Mutating a nanobody against a Porphyromonas periplasmic binding protein

The target is a periplasmic binding protein from Porphyromonas sp. CAG:1061, possibly a single domain of it: MFAEILDQREKGIAGFQQIVHNYQEALAIAANVPEEERPRVMLNTPFNDVWVLPAKQSVTASLIRDAGAIPETGEKEAGDVSHIGMEEALEKLSKADYWIGLGMATSYKELPEVLRTHAKEIRPIQLDHLYNNNAIISEAGGTAYYQEGIVRPDLILKDLIEIFHPELQEHTLYFYRHIAVE

The starting binder is a 125-residue nanobody: QVQLVESGGGVVQPGRSLRLSCAASGSIFTIIQQGWYRQAPGKQRELVASILTYGNTTNYADSVKGRFTISRDNSKNTMYLQMNSLKPEDTAVYYCYARAMVLLPNGFLLRQEYWGQGTQVTVSS

Backbone model:
């Protein structure tokens, strides 16, 4: 029993070191992206006409910045998320290059109809730059992003770099899928 | 967890040099990025310089480019800031910071930021 516990610890440390190494390699690749080449990234979809934007120092915002991009965030540095209305969200979407975190949507038609009726004003729709973190869905409806992704920030970062800067690496999306505008 | 210990602050005349050090220690962790912030009285804390621990990519505030150099000794988990041609406007408390990945005893992995307590640098005649 103690030998099995010590063996599991050694495997855990080696796995940690590999994940850290993978993350560091990806971070170094994206760190060289000039500020003017960093795309703007809008997050989430509305619930009851209210959008939730992450705080500036949130985990999600940090991952997007590490991927060489500029996340749309609320005004708070840390702590609680920000709530914005439809008009402000559409203004941000009119200037964004990418739109990610699309809830349960697996296709363009599953986006809220009110957003699809504004398609001409939504820049990521015009660019076909919609991605969602539900590429792997279990039978129970859970996504690998919220399970495996908790311990695989290296794979999340590589996905985001592939989305925002496909010329910088060769990586097959794992957590994210493209939501083709049709 | 990670502890950061700064050293090397002091009082110097304009035009002189100082070298700040920041040593990191703790349980199972790997620093992925480090840097220096500074805060003068009545002003907001500002980034001075940062460095990635893999590949050694550096970033500097415009006000210190060409005068300050950030570096790391990875074998000692120690970061340095060489401050040359110091000016009175460089007077501030300088804080070491680090972004690290930490393996907790229960097997969870965290990405966290850590801060030193600060070291005073004063540039005056």

The site centers on a helical stretch of the target, where Phe16, Ile19, Val20, Tyr23 and Leu27 offer hydrophobic surface beside polar Gln24 and Glu25. Target Ser62, Asp66, Ile150, Val151 and Pro153 lie nearby. Numbering is sequential along each chain and follows no antibody scheme. Every structure and every effect on binding here is computed, not measured. Each step mutates the best design so far, called the reference.

What is the predicted binding outcome of changing Leu109 to Ile in the binder's CDR3? An improvement. Leucine rests against target Phe16 and Ile19, and isoleucine keeps both while adding Val151. Branching closer to the backbone probably suits this hydrophobic patch, even though binder Tyr54 loses its hydrogen bond to target Glu25. This variant becomes the reference.

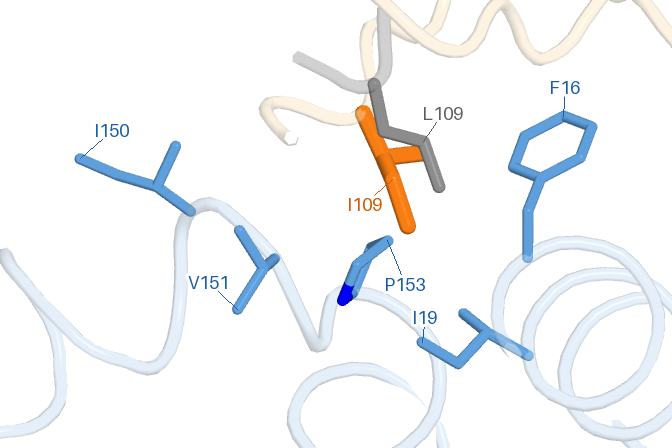
Binder Leu109 to Ile, with the old side chain gray, the new one orange, and target Phe16, Ile19, Ile150, Val151 and Pro153 blue. In every panel, a dashed line is a polar contact in that particular model; the discussion ignores those that don't recur across predictions.

What does Leu103 to Val, also in CDR3, do to predicted affinity? It reduces it sharply. Both side chains touch target Phe16, but binder Ile28 leaves target Ile13 and Phe16, and binder Arg99 loses its hydrogen bond to target Ser62. New contacts form elsewhere with target Ala28 and Pro153. Leucine's shape may fit better, though the contacts do not explain so large a drop. Leu103 stays.

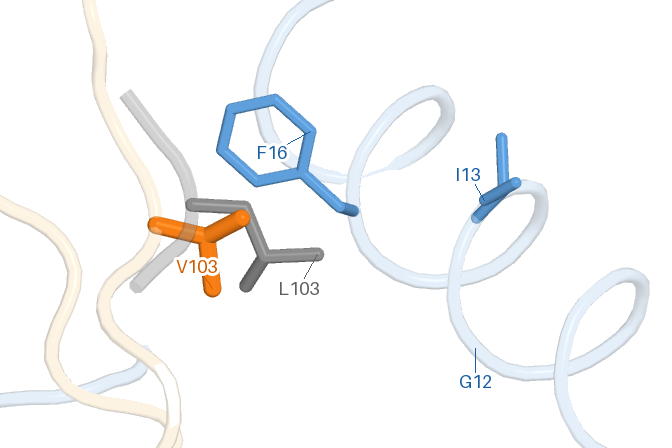
Binder Leu103 to Val, with target Gly12, Ile13 and Phe16.

Would the binder bind better or worse after Thr30 to Gly in CDR1, with Met101 to Leu and Arg111 to Leu in CDR3? Better, by prediction. Leu101 keeps methionine's contacts with target Phe16, Val20 and Tyr23 and adds Pro153. Leu111 only grazes the target, giving up arginine's salt bridge to Asp66 and hydrogen bonds to Tyr23, Ser62 and the Val59 backbone.

Gly30 largely releases target Val20, and CDR1 shifts its grip: binder Ile28 lets go, Phe29 settles on target Gln17 and Val20, and the backbone of binder Ile31 hydrogen-bonds to target Gln24. Better nonpolar fit may outweigh the lost polar bonds, but no single mutation can be credited. All three enter the reference.

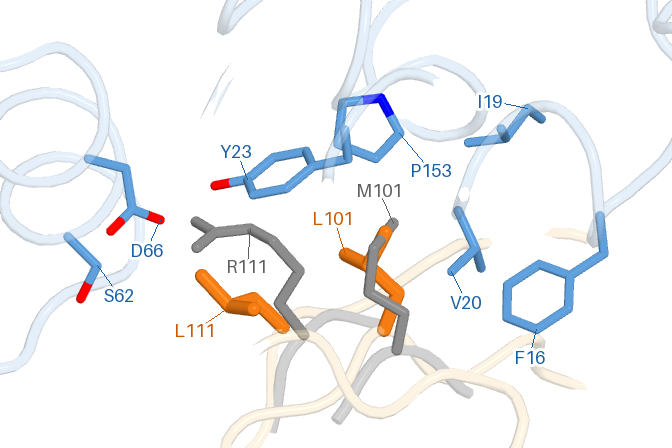
Binder Met101 to Leu and Arg111 to Leu, with target residues including Phe16, Val20, Tyr23, Asp66 and Pro153.

How does predicted affinity change with Phe108 to Gly in CDR3? It holds steady. The ring lies against target Ile150, whereas glycine merely brushes Ile150 and Val151. Removing a whole side chain to so little effect suggests that this contact contributes little. The reference is unchanged.

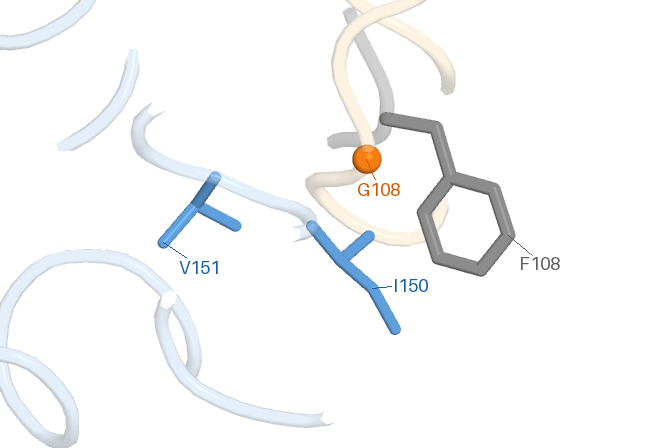
Binder Phe108 to Gly, with target Ile150 and Val151.

Would a variant with Tyr54 to Lys in CDR2, plus Asn106 to Ser and Phe108 to Gly in CDR3, bind less well than the reference? No, it is predicted to bind about as well. Tyrosine covers target His21, Gln24 and Glu25, while lysine keeps Gln24 and forms a salt bridge with Glu25, perhaps an even trade. Neither residue at binder position 106 holds a lasting contact, and Gly108 again loosens from target Ile150. None is kept.

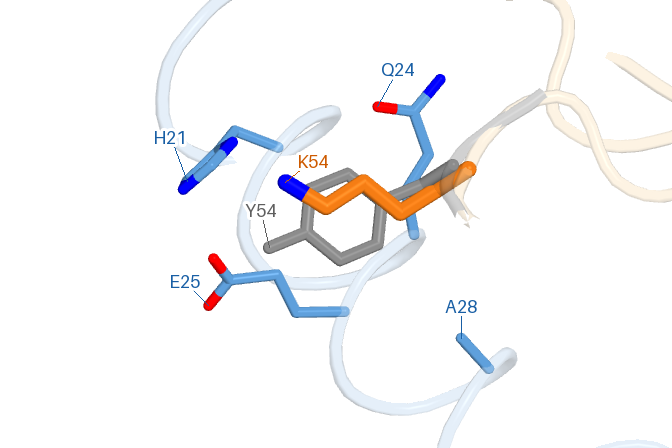
Binder Tyr54 to Lys, with target His21, Gln24, Glu25 and Ala28.

Does Ile31 to Leu in CDR1 hurt binding? No, predicted binding is essentially unchanged. This position hydrogen-bonds to target Gln24 through its backbone, which either residue can supply, so the side chain's branching probably matters little. Ile31 stays.

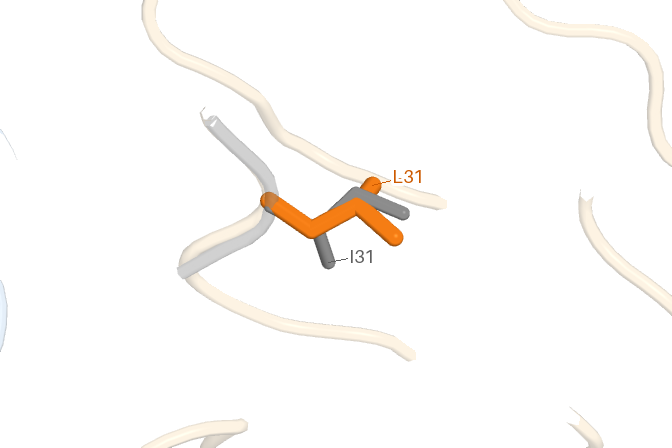
Binder Ile31 to Leu, with no target residue near enough to draw.

What is the binding outcome of Thr57 to Ile in CDR2, with Arg99 to Tyr and Gly107 to Asn in CDR3? A predicted reduction. Tyr99 touches target Ser62 and hydrogen-bonds to Asp66, but cannot replace arginine's salt bridge. Ile57 loses threonine's contact with target Ala31, and binder Phe29 lifts off. Asn107 gains hydrogen bonds to target Arg9 and the Gln8 backbone, so extra bonds need not improve a design. The lost charge pair is a plausible cause, though it is not isolated. The reference stands.

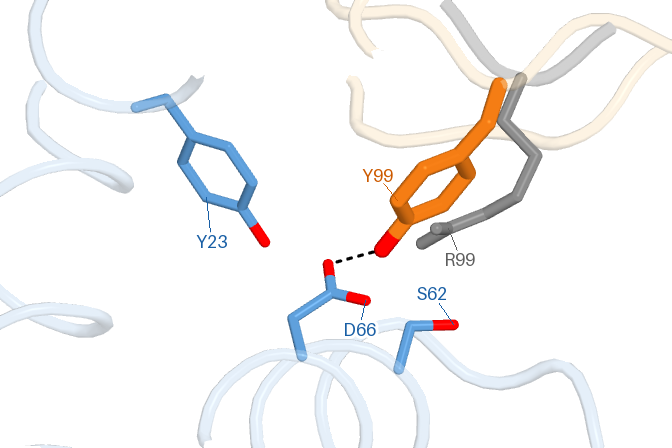
Binder Arg99 to Tyr, with target Tyr23, Ser62 and Asp66.

Would the binder bind better or worse after Thr53 to Gln in CDR2? Neither, as binding is expected to be similar. The longer glutamine loses threonine's hydrogen bond to target Gln24, and binder Phe29 leaves target Gln17 and Val20. Neither interaction therefore seems essential. Thr53 is retained.

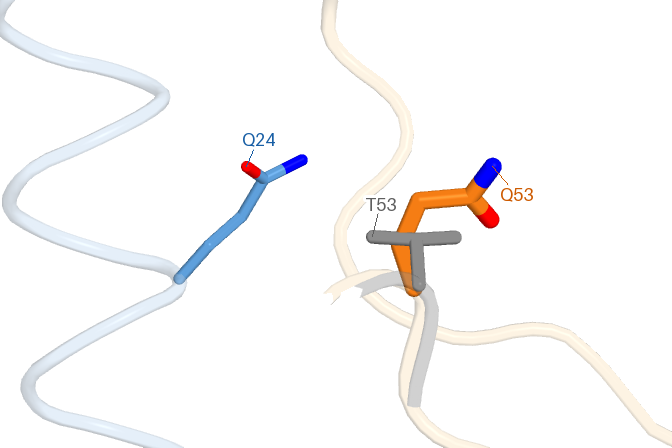
Binder Thr53 to Gln, with target Gln24.

How does predicted affinity respond to Tyr54 to Phe in CDR2, with Leu103 to Lys and Ile109 to Leu in CDR3? It falls. All three positions keep their target partners, and the binder's Phe29 contacts, lost again, already appear dispensable, so contacts explain little. Lysine brings a charge near hydrophobic target Phe16, and Leu109 reverses an earlier gain. Either could be responsible, and the set is dropped.

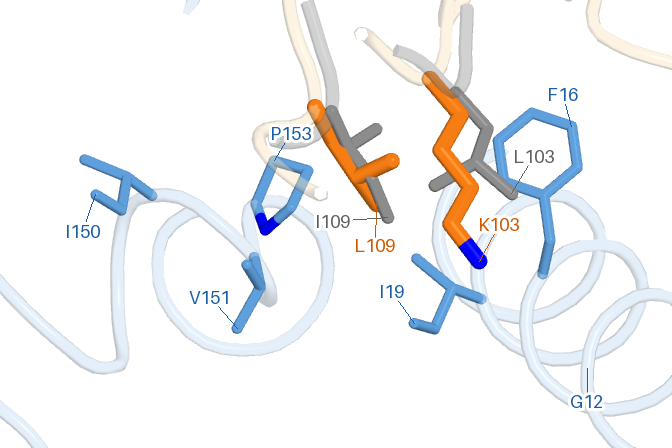
Binder Ile109 to Leu and Leu103 to Lys, with target residues including Phe16, Ile19, Ile150 and Val151.

Would a variant with Ile28 to Asn and Ile32 to Val in CDR1, plus Tyr54 to Lys in CDR2, bind less well than the reference? No, about as well in the prediction. Binder position 28 hardly engages either way, and the smaller Val32 still reaches target Tyr23, Gln24 and Leu27. Lys54 touches target Gln24 without a salt bridge this time, suggesting that the charge pair is optional. Nothing is carried forward.

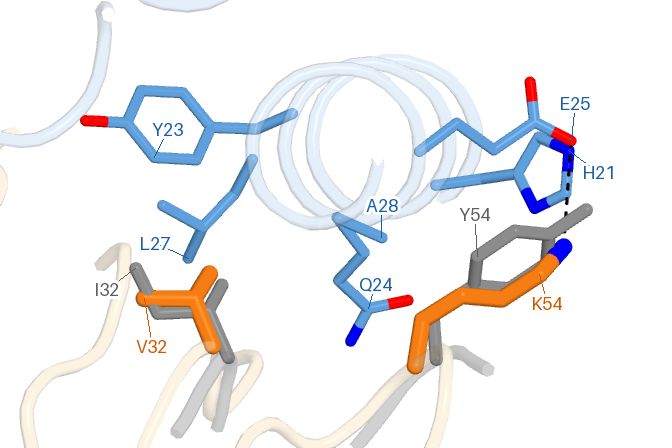
Binder Tyr54 to Lys and Ile32 to Val, with target residues including Tyr23, Gln24, Glu25 and Leu27.

Does Leu52 to Lys in CDR2 hurt binding? Yes, it hurts predicted binding. Leucine nestles against target Leu27 and Ala28, while lysine only skims Leu27 and Ala31. In CDR1, binder Ile28 regains contact as Phe29 loses it. The likely cost is placing a charged side chain on a nonpolar patch that offers it no partner. Leu52 stays.

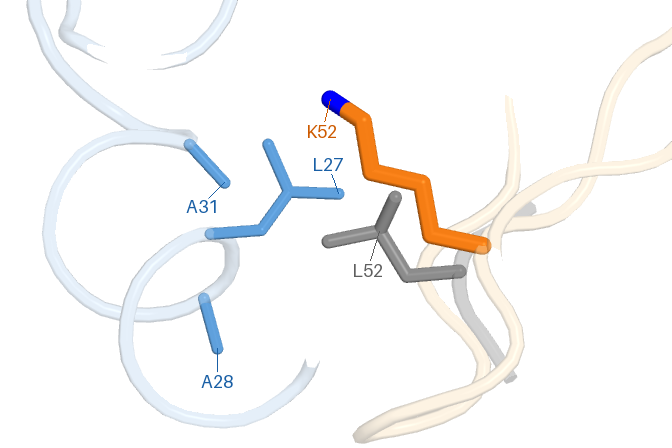
Binder Leu52 to Lys, with target Leu27, Ala28 and Ala31.

What is the predicted outcome of Phe29 to Tyr and Ile32 to Tyr in CDR1, with Leu103 to Gly in CDR3? A reduction in binding. Tyr29 loses target Val20, Tyr32 loses target Gln24, and Gly103 scarcely reaches target Phe16, although binder Leu111 gains target Leu63 and Pro153. The result fits a preference for leucine at 103, but the bulkier tyrosines may share the blame. The reference is unchanged.

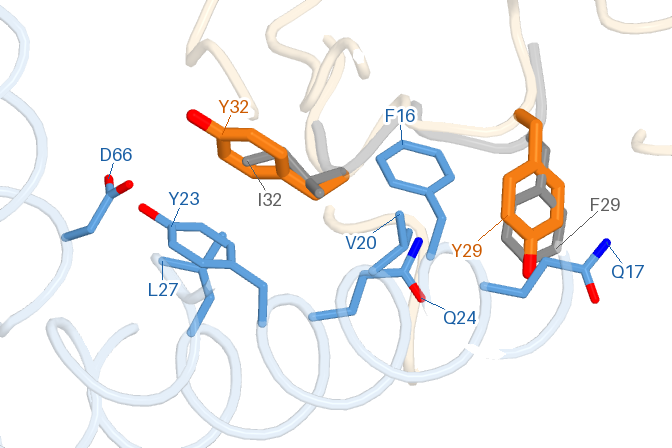
Binder Ile32 to Tyr and Phe29 to Tyr, with target residues including Gln17, Val20, Tyr23, Gln24 and Leu27.

Would the binder bind better or worse after Ile32 to Leu, Tyr54 to Lys and Phe108 to Gly, one in each CDR? Neither, as modelled binding is similar. Leu32 holds target Tyr23 but releases Gln24 and Leu27, Lys54 pairs with target Glu25, and Gly108 nearly leaves target Ile150. Binder position 32 appears to accept several aliphatic shapes, unless the salt bridge masks a loss. None is adopted.

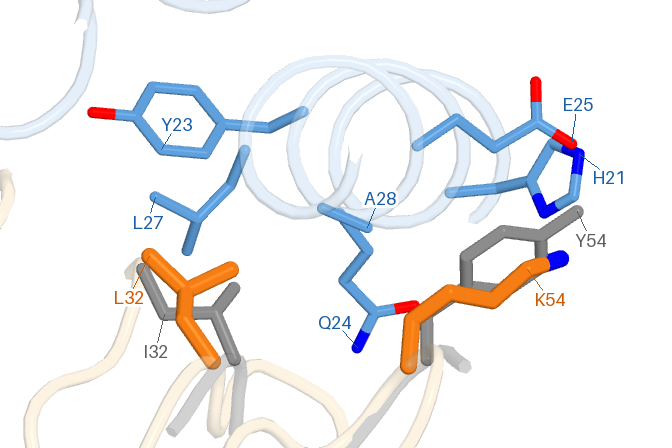
Binder Tyr54 to Lys and Ile32 to Leu, with target residues including Tyr23, Gln24, Glu25 and Leu27.

What happens to predicted affinity with Thr53 to Val and Thr57 to Asn in CDR2, plus Glu113 to Asp in CDR3? It holds steady. Valine has no hydroxyl, and the hydrogen bond to target Gln24 disappears. Asn57 keeps target Ala31 and adds a hydrogen bond to target Asn32, possibly compensating. The shorter Asp113 loses only a faint contact with target Gln57. The reference stands.

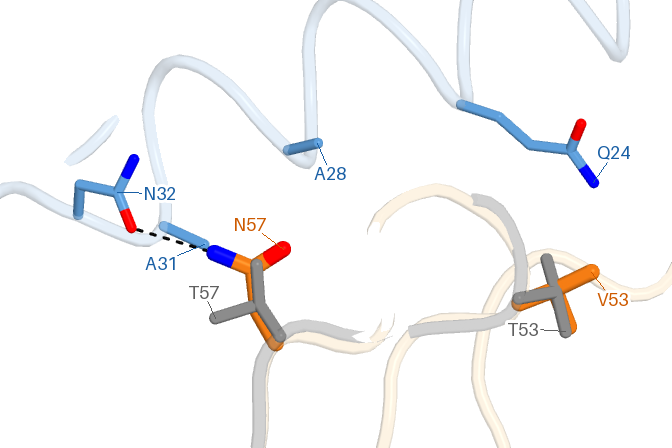
Binder Thr57 to Asn and Thr53 to Val, with target Gln24, Ala28, Ala31 and Asn32.

Would a variant with Leu111 to Ile in CDR3 bind less well than the reference? No, it is expected to bind about as well. Leucine lightly touches target Tyr23, Ser62 and Asp66, and isoleucine is just as loose against Tyr23 and Leu63. The same swap helps at binder position 109, probably because shape counts for more where packing is close. Leu111 stays.

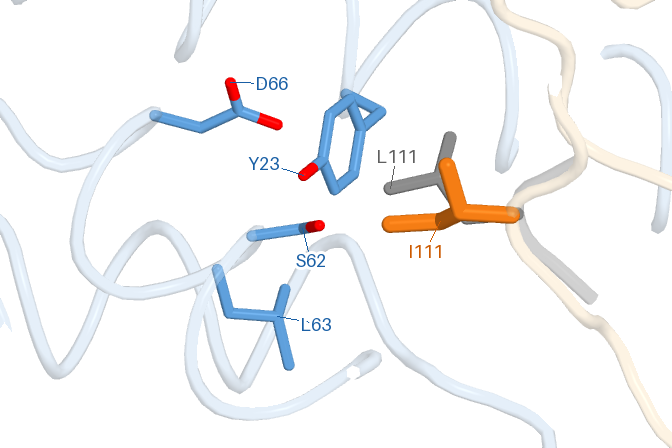
Binder Leu111 to Ile, with target Tyr23, Ser62, Leu63 and Asp66.

The best design overall carries Thr30 to Gly, Met101 to Leu, Leu109 to Ile and Arg111 to Leu. It has a confidently modelled interface and is predicted to bind far better than the start: QVQLVESGGGVVQPGRSLRLSCAASGSIFGIIQQGWYRQAPGKQRELVASILTYGNTTNYADSVKGRFTISRDNSKNTMYLQMNSLKPEDTAVYYCYARALVLLPNGFILLQEYWGQGTQVTVSS

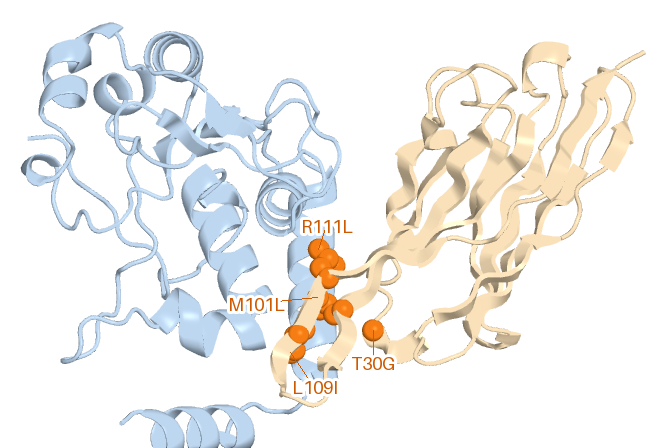
The final complex, with the target pale blue, the binder pale orange and the side chains that differ from the start as orange spheres.

Against this target, the predictions favor well-shaped aliphatic side chains along the hydrophobic helix. Binder Leu101, Leu103 and Ile109 gather around target Phe16, while binder Leu52 covers target Leu27 and Ala28. Single mutations support the choices at 52, 103 and 109. The evidence for Leu101, and for keeping binder Arg99 opposite target Asp66, comes only from combined mutations, as does that for Gly30, Leu111 and an aliphatic residue at 32.

Binder positions 31, 53, 54 and 108 appear more forgiving, and 111 takes leucine or isoleucine alike. The predictions argue against lysine at 52 and against replacing Leu103, even with valine. Less certainly, they also disfavor a bulky ring at 32 and the loss of the positive charge at 99.